# A nanobody against a DUF2188 protein

The target was a DUF2188 domain-containing protein from Candidatus Peregrinibacteria, possibly just one domain of it.

Target sequence: MWFKCTPQRFVSHRKHDDKWIVKLAGAQRAAAVTEKKVDAVDIGRDIARRNKEELVIKDMKGRIQQKDSYGHDPRNISG

Starting nanobody: QVQLQESGGGLVQAGGSLRLSCAASRSVFNLPIMNWYRQPPGMQRELVATILGRHYTKYADSVKGRFTISRDRARNTVYLQMNSLKPEDTGVYYCNARRPYTAGDEDEDYWGQGTQVTVSS

Here is the predicted structure of the unmutated complex.
């Protein structure tokens, strides 16, 4: 069974300025930088839903708190 | 090809109001990030207002409380309502749409041609 890897959109805390970052894994430029985590999560979810990504929400220590997949439903085309 | 087009600029007295419009193609209007920038005479372009995702808005400190960014989905149009205008608000105002990096697509900015706003004292 072949399937595509779902891109991961991170919501993470940036310690030096106490901001929250919305960024796809491997991107050089963040999609958003917000003061409050709730705002970054809302923005990140909107982008992940539009782009069929996995939203990965980290805590202030960088640990994964939550993953929500909006990726493609892999279907068995031969069946 | 023109994907964003600003209108509504002009000459206005200090204390007055203007509403800028940014007509967008359907594909650009649906991008998650829409911005207004301005370029004052002889200065660098600066961010004025952002609308992100469904409802998040953010403003430069210099315009907070006076300017409002909004969308009209029926007209594929983004607005900047500018109240209590000051001479320092003078500049060319640009609409910007941004596709953030995603798998298979580059991070990309789309720019309008700009509309002049002149605020006389």
């Amino acid at each position: 069974m072949w399937f595509k890897c779902t891109p991961q959109r991170f919501v993470s805390h940036r310690k030096h300025d106490d901001k929250w970052i919305v960024k796809l894994a491997g991107a050089q430029r963040a999609a958003a930088v917000t003061e409050k985590k709730v705002d970054a999560v809302d923005i990140g979810r909107d982008i992940a839903r539009r782009n069929k990504e996995e939203l990965v929400i980290k805590d202030m220590k960088g640990r994964i708190q939550q993953k929500d997949s909006y990726g493609h439903d892999p279907r068995n085309i031969s069946g | 090809q023109v994907q964003l087009q600003e209108s509504g600029g002009g000459l206005v007295q200090a204390g007055g109001s203007l509403r800028l419009s940014c007509a967008a193609s359907r594909s650009v209007f649906n991008l998650p990030i829409m911005n207004w920038y301005r370029q004052p005479p002889g200065m660098q372009r600066e961010l004025v207002a952002t609308i992100l995702g469904r409802h998040y808005t953010k403003y430069a400190d210099s315009v907070k409380g006076r300017f409002t960014i909004s969308r009209d989905r029926a007209r594929n149009t983004v607005y900047l309502q500018m109240n209590s205008l000051k001479p320092e608000d003078t500049g060319v105002y640009y609409c910007n749409a941004r596709r953030p990096y995603t798998a298979g697509d580059e991070d990309e900015d789309y720019w309008g041609q700009g509309t002049q706003v002149t605020v006389s004292s």

The site combined a helix face (D39 to N51) with neighbouring strands and loops (P7, R9, L24, A27 to T34). Numbering runs sequentially along each chain, without an antibody scheme. All structures and binding effects here were computational predictions, not measurements.

## CDR1 and the CDR3 tip

What L31A/P32F/A103P produced in round 1 was weaker predicted binding. Binder P32 had rested on target I47 and R50, L31 had grazed R50, and A103 had met P7. The variant had no reliable placement, leaving the cause unclear.

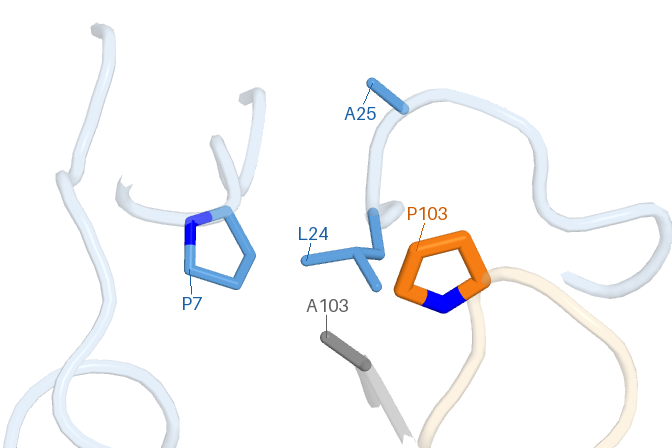
A103P overlaid on the earlier pose near P7 and L24, with the old side chain gray, the new orange and target residues blue. Here and below, any dashes link polar atoms that lie close in one sampled model; the description keeps to bonds found in a majority of the models.

Predicted affinity after P32L/I33F/A103V decreased sharply in round 2. All three changes enlarged side chains already against the target, including binder I33 on A31. No dependable pose emerged, perhaps because of crowding.

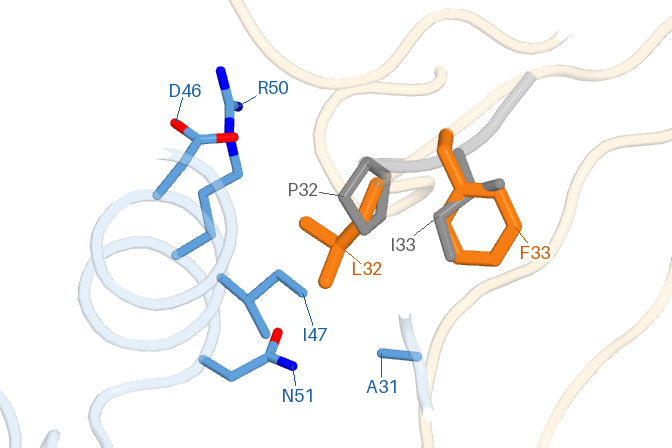
P32L and I33F near target A31, I47 and R50.

## CDR2 and its CDR3 partners

Round 3 checked R54L/D107L in silico; it looked like a major downgrade, with no settled pose. Binder R54 had brushed target D46, and D107 had formed a salt bridge with R29. Leucine could complement neither charge.

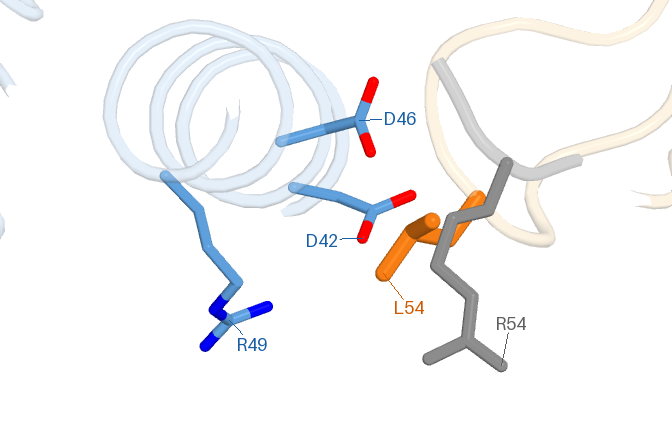
R54L near target D42, D46 and R49.

In round 4, the L52F/R54K variant's predicted grip was about the same as before. Binder F52 kept leucine's contact with target I43 and added A32, while framework K58 hydrogen-bonded to the V33 backbone. K54 made no lasting contact. The starting design remained the running best.

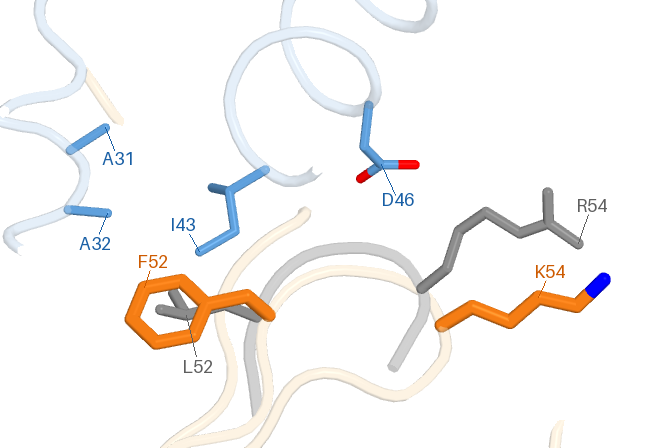
L52F and R54K near target A32, I43 and D46.

Y56R/Y101K produced weaker predicted binding in round 5, and an uncertain pose. Binder Y56 had lain across target T34, D39 and I43. Y101 had covered L24 and A27, its backbone bonding to R9. Flexible cations may have suited these partly nonpolar patches poorly.

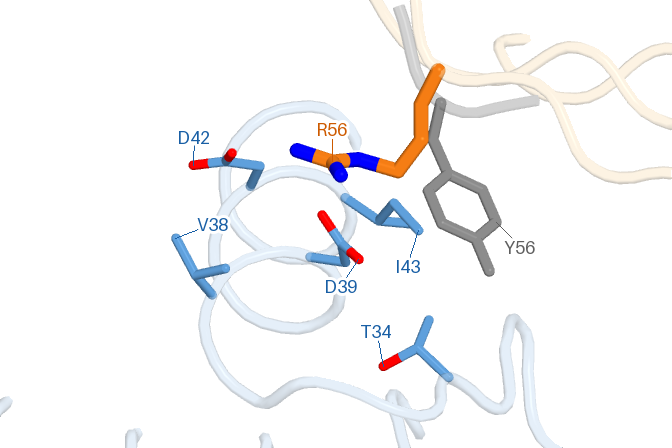
Y56R overlaid on the earlier pose near target T34, D39 and I43.

Computed affinity following L31I/L52M increased in round 6, and this became the running best. Binder M52 touched target A32 as well as I43, while I31 made no regular contact. Binder R54 gained a backbone hydrogen bond to D42, and R73 a salt bridge with D46. The binder's N30 bond to R50 and D109 bridge to R29 disappeared. Flexible methionine may have seated CDR2 better, though F52 had reached the same residues without an overall gain.

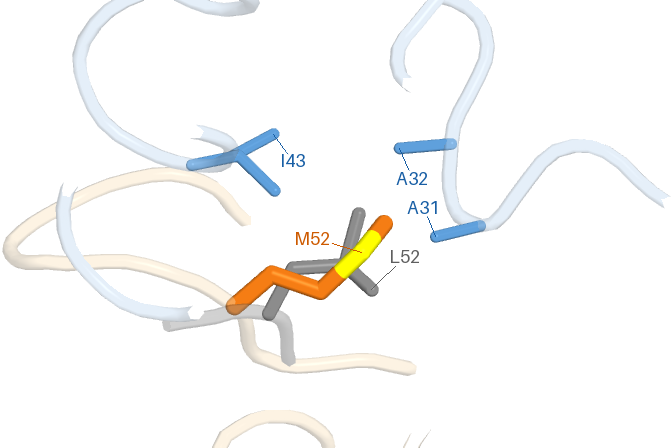
L52M near target A31, A32 and I43.

## Along the target helix

Round 7 checked P32L/H55R/R99N; the model suggested a large downgrade. Binder L32 added target R50 to proline's I47 contact, but positions 55 and 99 lost their faint contacts with D42 and N51. The binder's D109 bridge returned, while R54's backbone bond to D42 vanished. These small shifts did not clearly explain so large a drop.

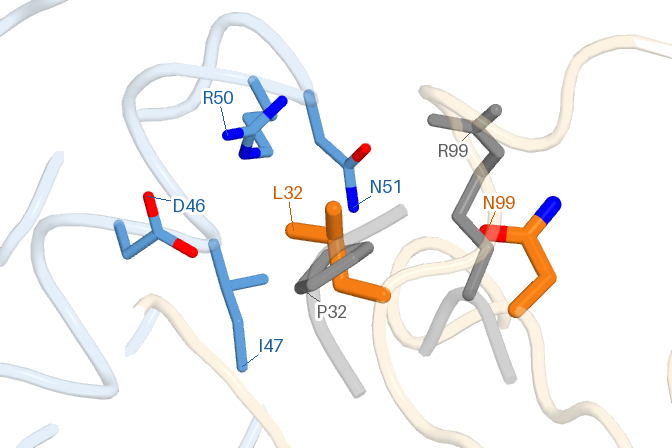
P32L and R99N near target I47, R50 and N51.

The N30S/Y56F variant's modelled grip was much looser in round 8, and its position was unresolved. Binder N30 had leaned on target R50, and Y56 on T34, D39 and I43. The shorter serine or the missing tyrosine hydroxyl, potentially useful beside aspartate, could have been responsible.

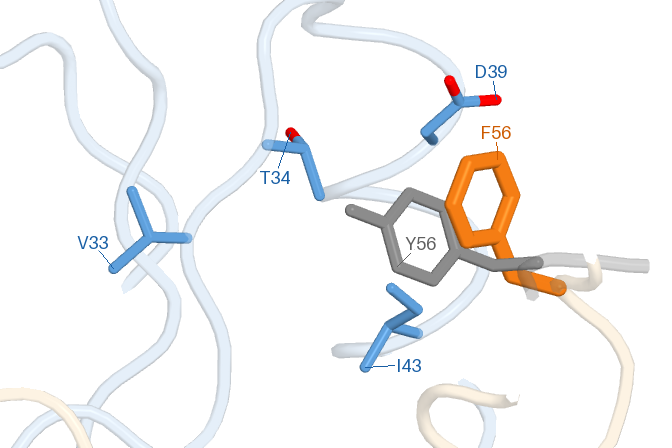
Y56F near target T34, D39 and I43.

What R54L/G104R produced in round 9 was far weaker predicted binding, without a credible pose. Binder R54 had by then been salt-bridged to target D42, which leucine could not reproduce. Arginine also added bulk where G104 had skimmed A27.

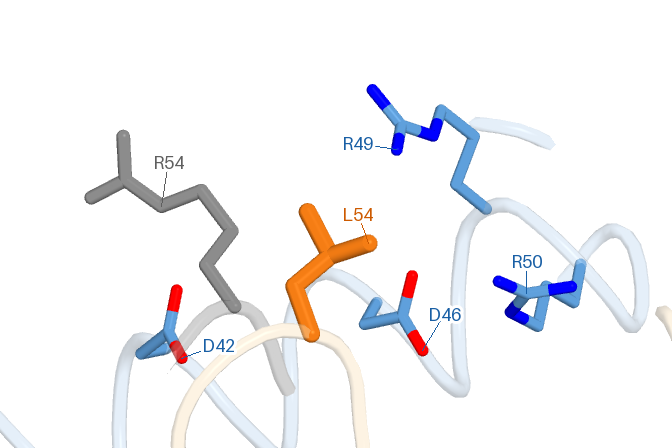
R54L near target D42 and D46.

## Small residues and the R29 loop

Expected affinity after I33T/P100A fell steeply in round 10. Binder P100 had sat on target A31, with a backbone hydrogen bond to N51, and I33 had lightly touched A31. The variant could not be placed reliably; losing nonpolar surface or proline's rigidity might explain that.

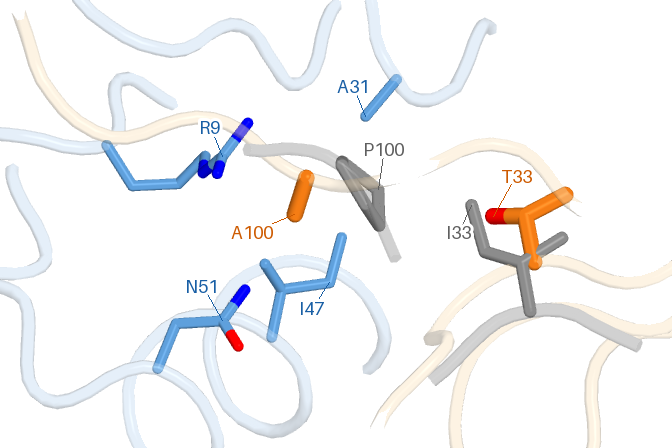
P100A and I33T near target A31, I47 and N51.

Round 11 checked G53V/D107Q in silico; it looked like a severe downgrade, with no clear docking. Binder G53 had lain just against target D42, I43 and D46, possibly leaving no room for valine. Glutamine removed the charge that had paired D107 with R29.

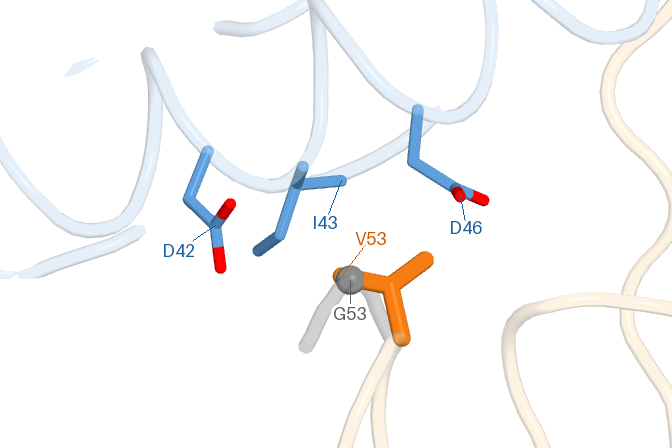
G53V near target D42, I43 and D46.

The N30S/P32L/R98E variant's predicted grip was far looser in round 12. Binder R98 had hydrogen-bonded to the target's A30 backbone despite lying near positive R29. Glutamate promised a better charge match, but its side chain could not donate such a bond. With the binder's CDR1 contacts to R50 and I47 also altered and no firm pose, the causes were inseparable.

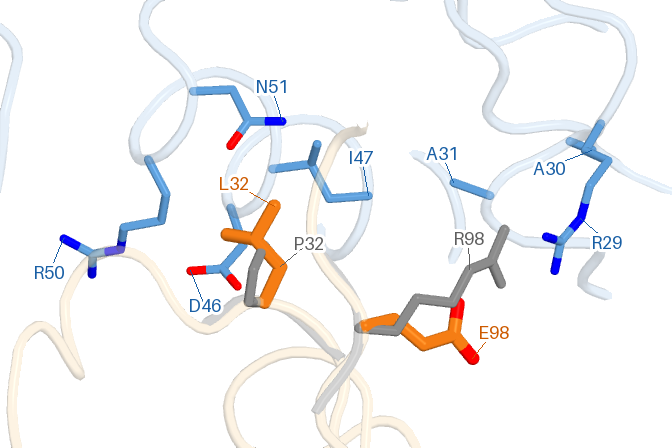
P32L and R98E overlaid on the earlier pose near target R29, A30, I47 and R50.

## The CDR2 turn and central CDR3

G53N/R99P produced much weaker computed binding in round 13, and no trustworthy pose. Asparagine may have crowded the target helix beside binder G53. Proline, replacing an arginine that had only brushed target N51, may have distorted CDR3.

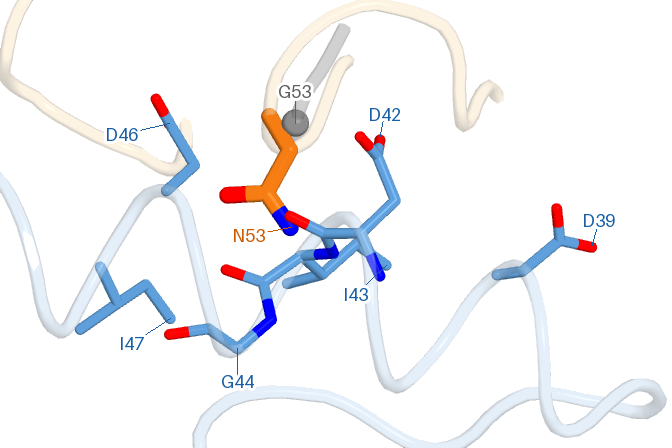
G53N overlaid on the earlier pose near target D42, I43 and D46.

Predicted affinity following N30T/G53N/P100I dropped heavily in round 14. Branched side chains replaced binder N30 against target R50 and P100 against A31, while the glycine by the helix was again enlarged. The arrangement was too uncertain to single out any change.

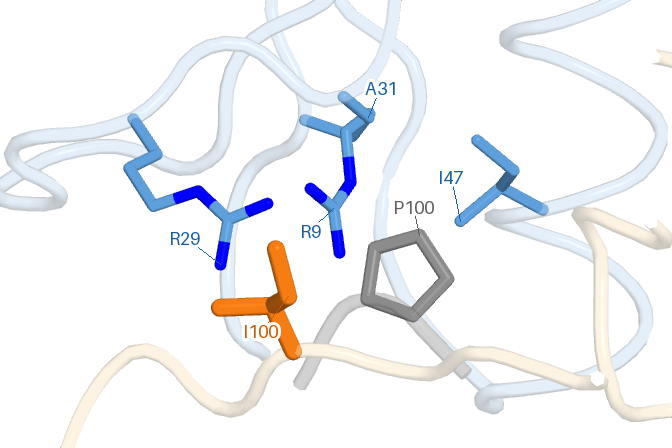
P100I overlaid on the earlier pose near target A31 and I47.

Round 15 checked G53S/P100L; it too looked like a large downgrade in silico, with no definite pose. Serine added little bulk by the target helix, and leucine kept a nonpolar group for target A31. The backbone preferences of glycine and proline may therefore have mattered, although neither was replaced alone.

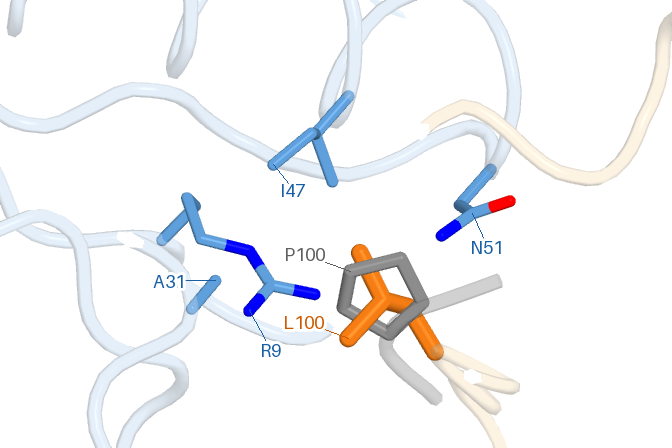
P100L near target A31, I47 and N51.

## CDR3 along the target's loop

The R98K/G104E variant's modelled grip was looser in round 16. Binder K98 kept the charge but lost arginine's bond to the target's A30 backbone, and E104 lost glycine's light touch on A27. Arginine's reach and hydrogen-bonding geometry seemed more useful than charge alone.

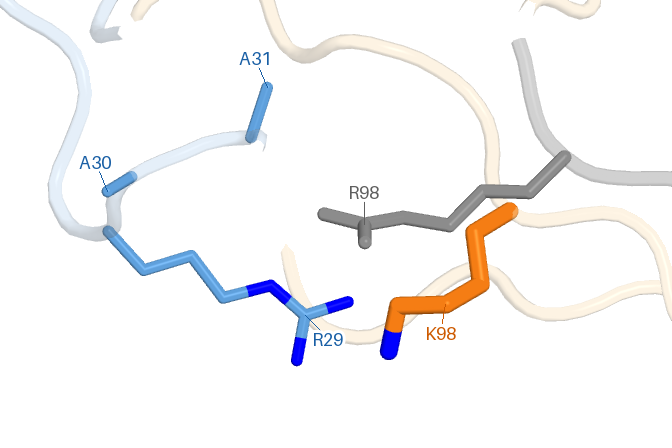
R98K near target R29, A30 and A31.

What V28I/Y101D/E108K produced in round 17 was tighter predicted binding, and all three changes were kept. In the running best, binder Y101 had only grazed target R9 and L24. D101 bonded to R9 through backbone and settled against L24 and A27, as tyrosine had at the start. Positions 28 and 108 made no consistent contact before or after. Binder N30 regained its bond to R50, though framework R71 also approached that like charge. Aspartate may have suited the nearby arginines, but its contribution was not isolated.

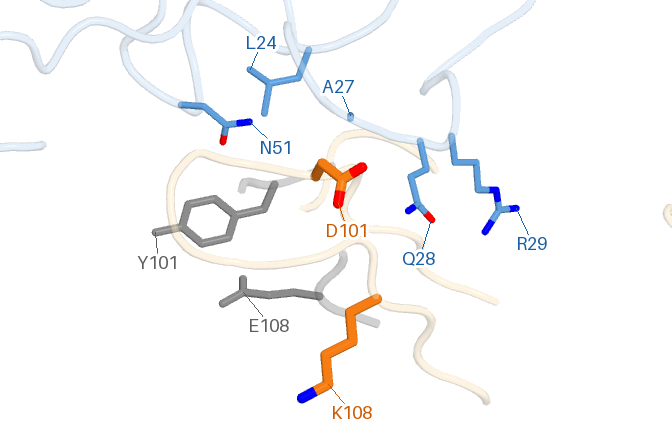
Y101D and E108K near target L24, A27 and R29.

## What the target wants

The overall best carried V28I/L31I/L52M/Y101D/E108K. It was predicted to bind far better than the start, with moderate confidence in its interface.

Final sequence: QVQLQESGGGLVQAGGSLRLSCAASRSIFNIPIMNWYRQPPGMQRELVATIMGRHYTKYADSVKGRFTISRDRARNTVYLQMNSLKPEDTGVYYCNARRPDTAGDEDKDYWGQGTQVTVSS

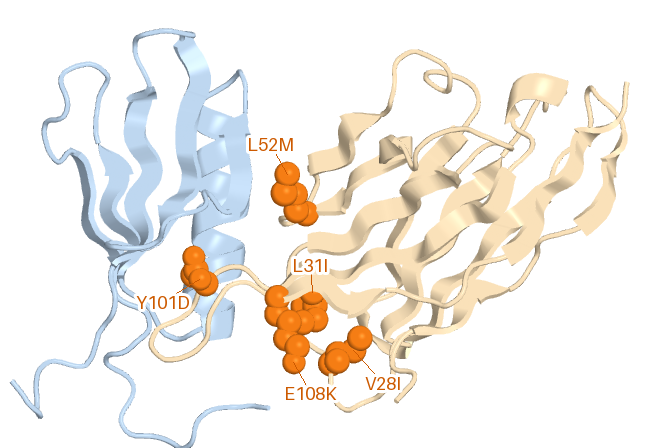
The final complex, with the target pale blue, the binder pale orange and side chains differing from the start as orange spheres.

Along the target helix, the predictions favored binder N30 bonding to R50, compact P32 on I47, and a flexible nonpolar M52 between A32 and I43. They also favored glycine at 53, a positive residue at 54 near D42, and tyrosine at 56 across T34, D39 and I43.

In CDR3, they favored R98 bonding to the target's A30 and A31 backbone, P100 on A31, aspartate at 101 near R9, and small A103 by P7. Acidic D107 and D109 complemented target R29.

The predictions argued against enlarging binder positions 32 or 53, replacing N30, Y56, R98 or P100, and removing the charge at 54 or 107. Every round combined changes, so these preferences remained inferences from groups of substitutions.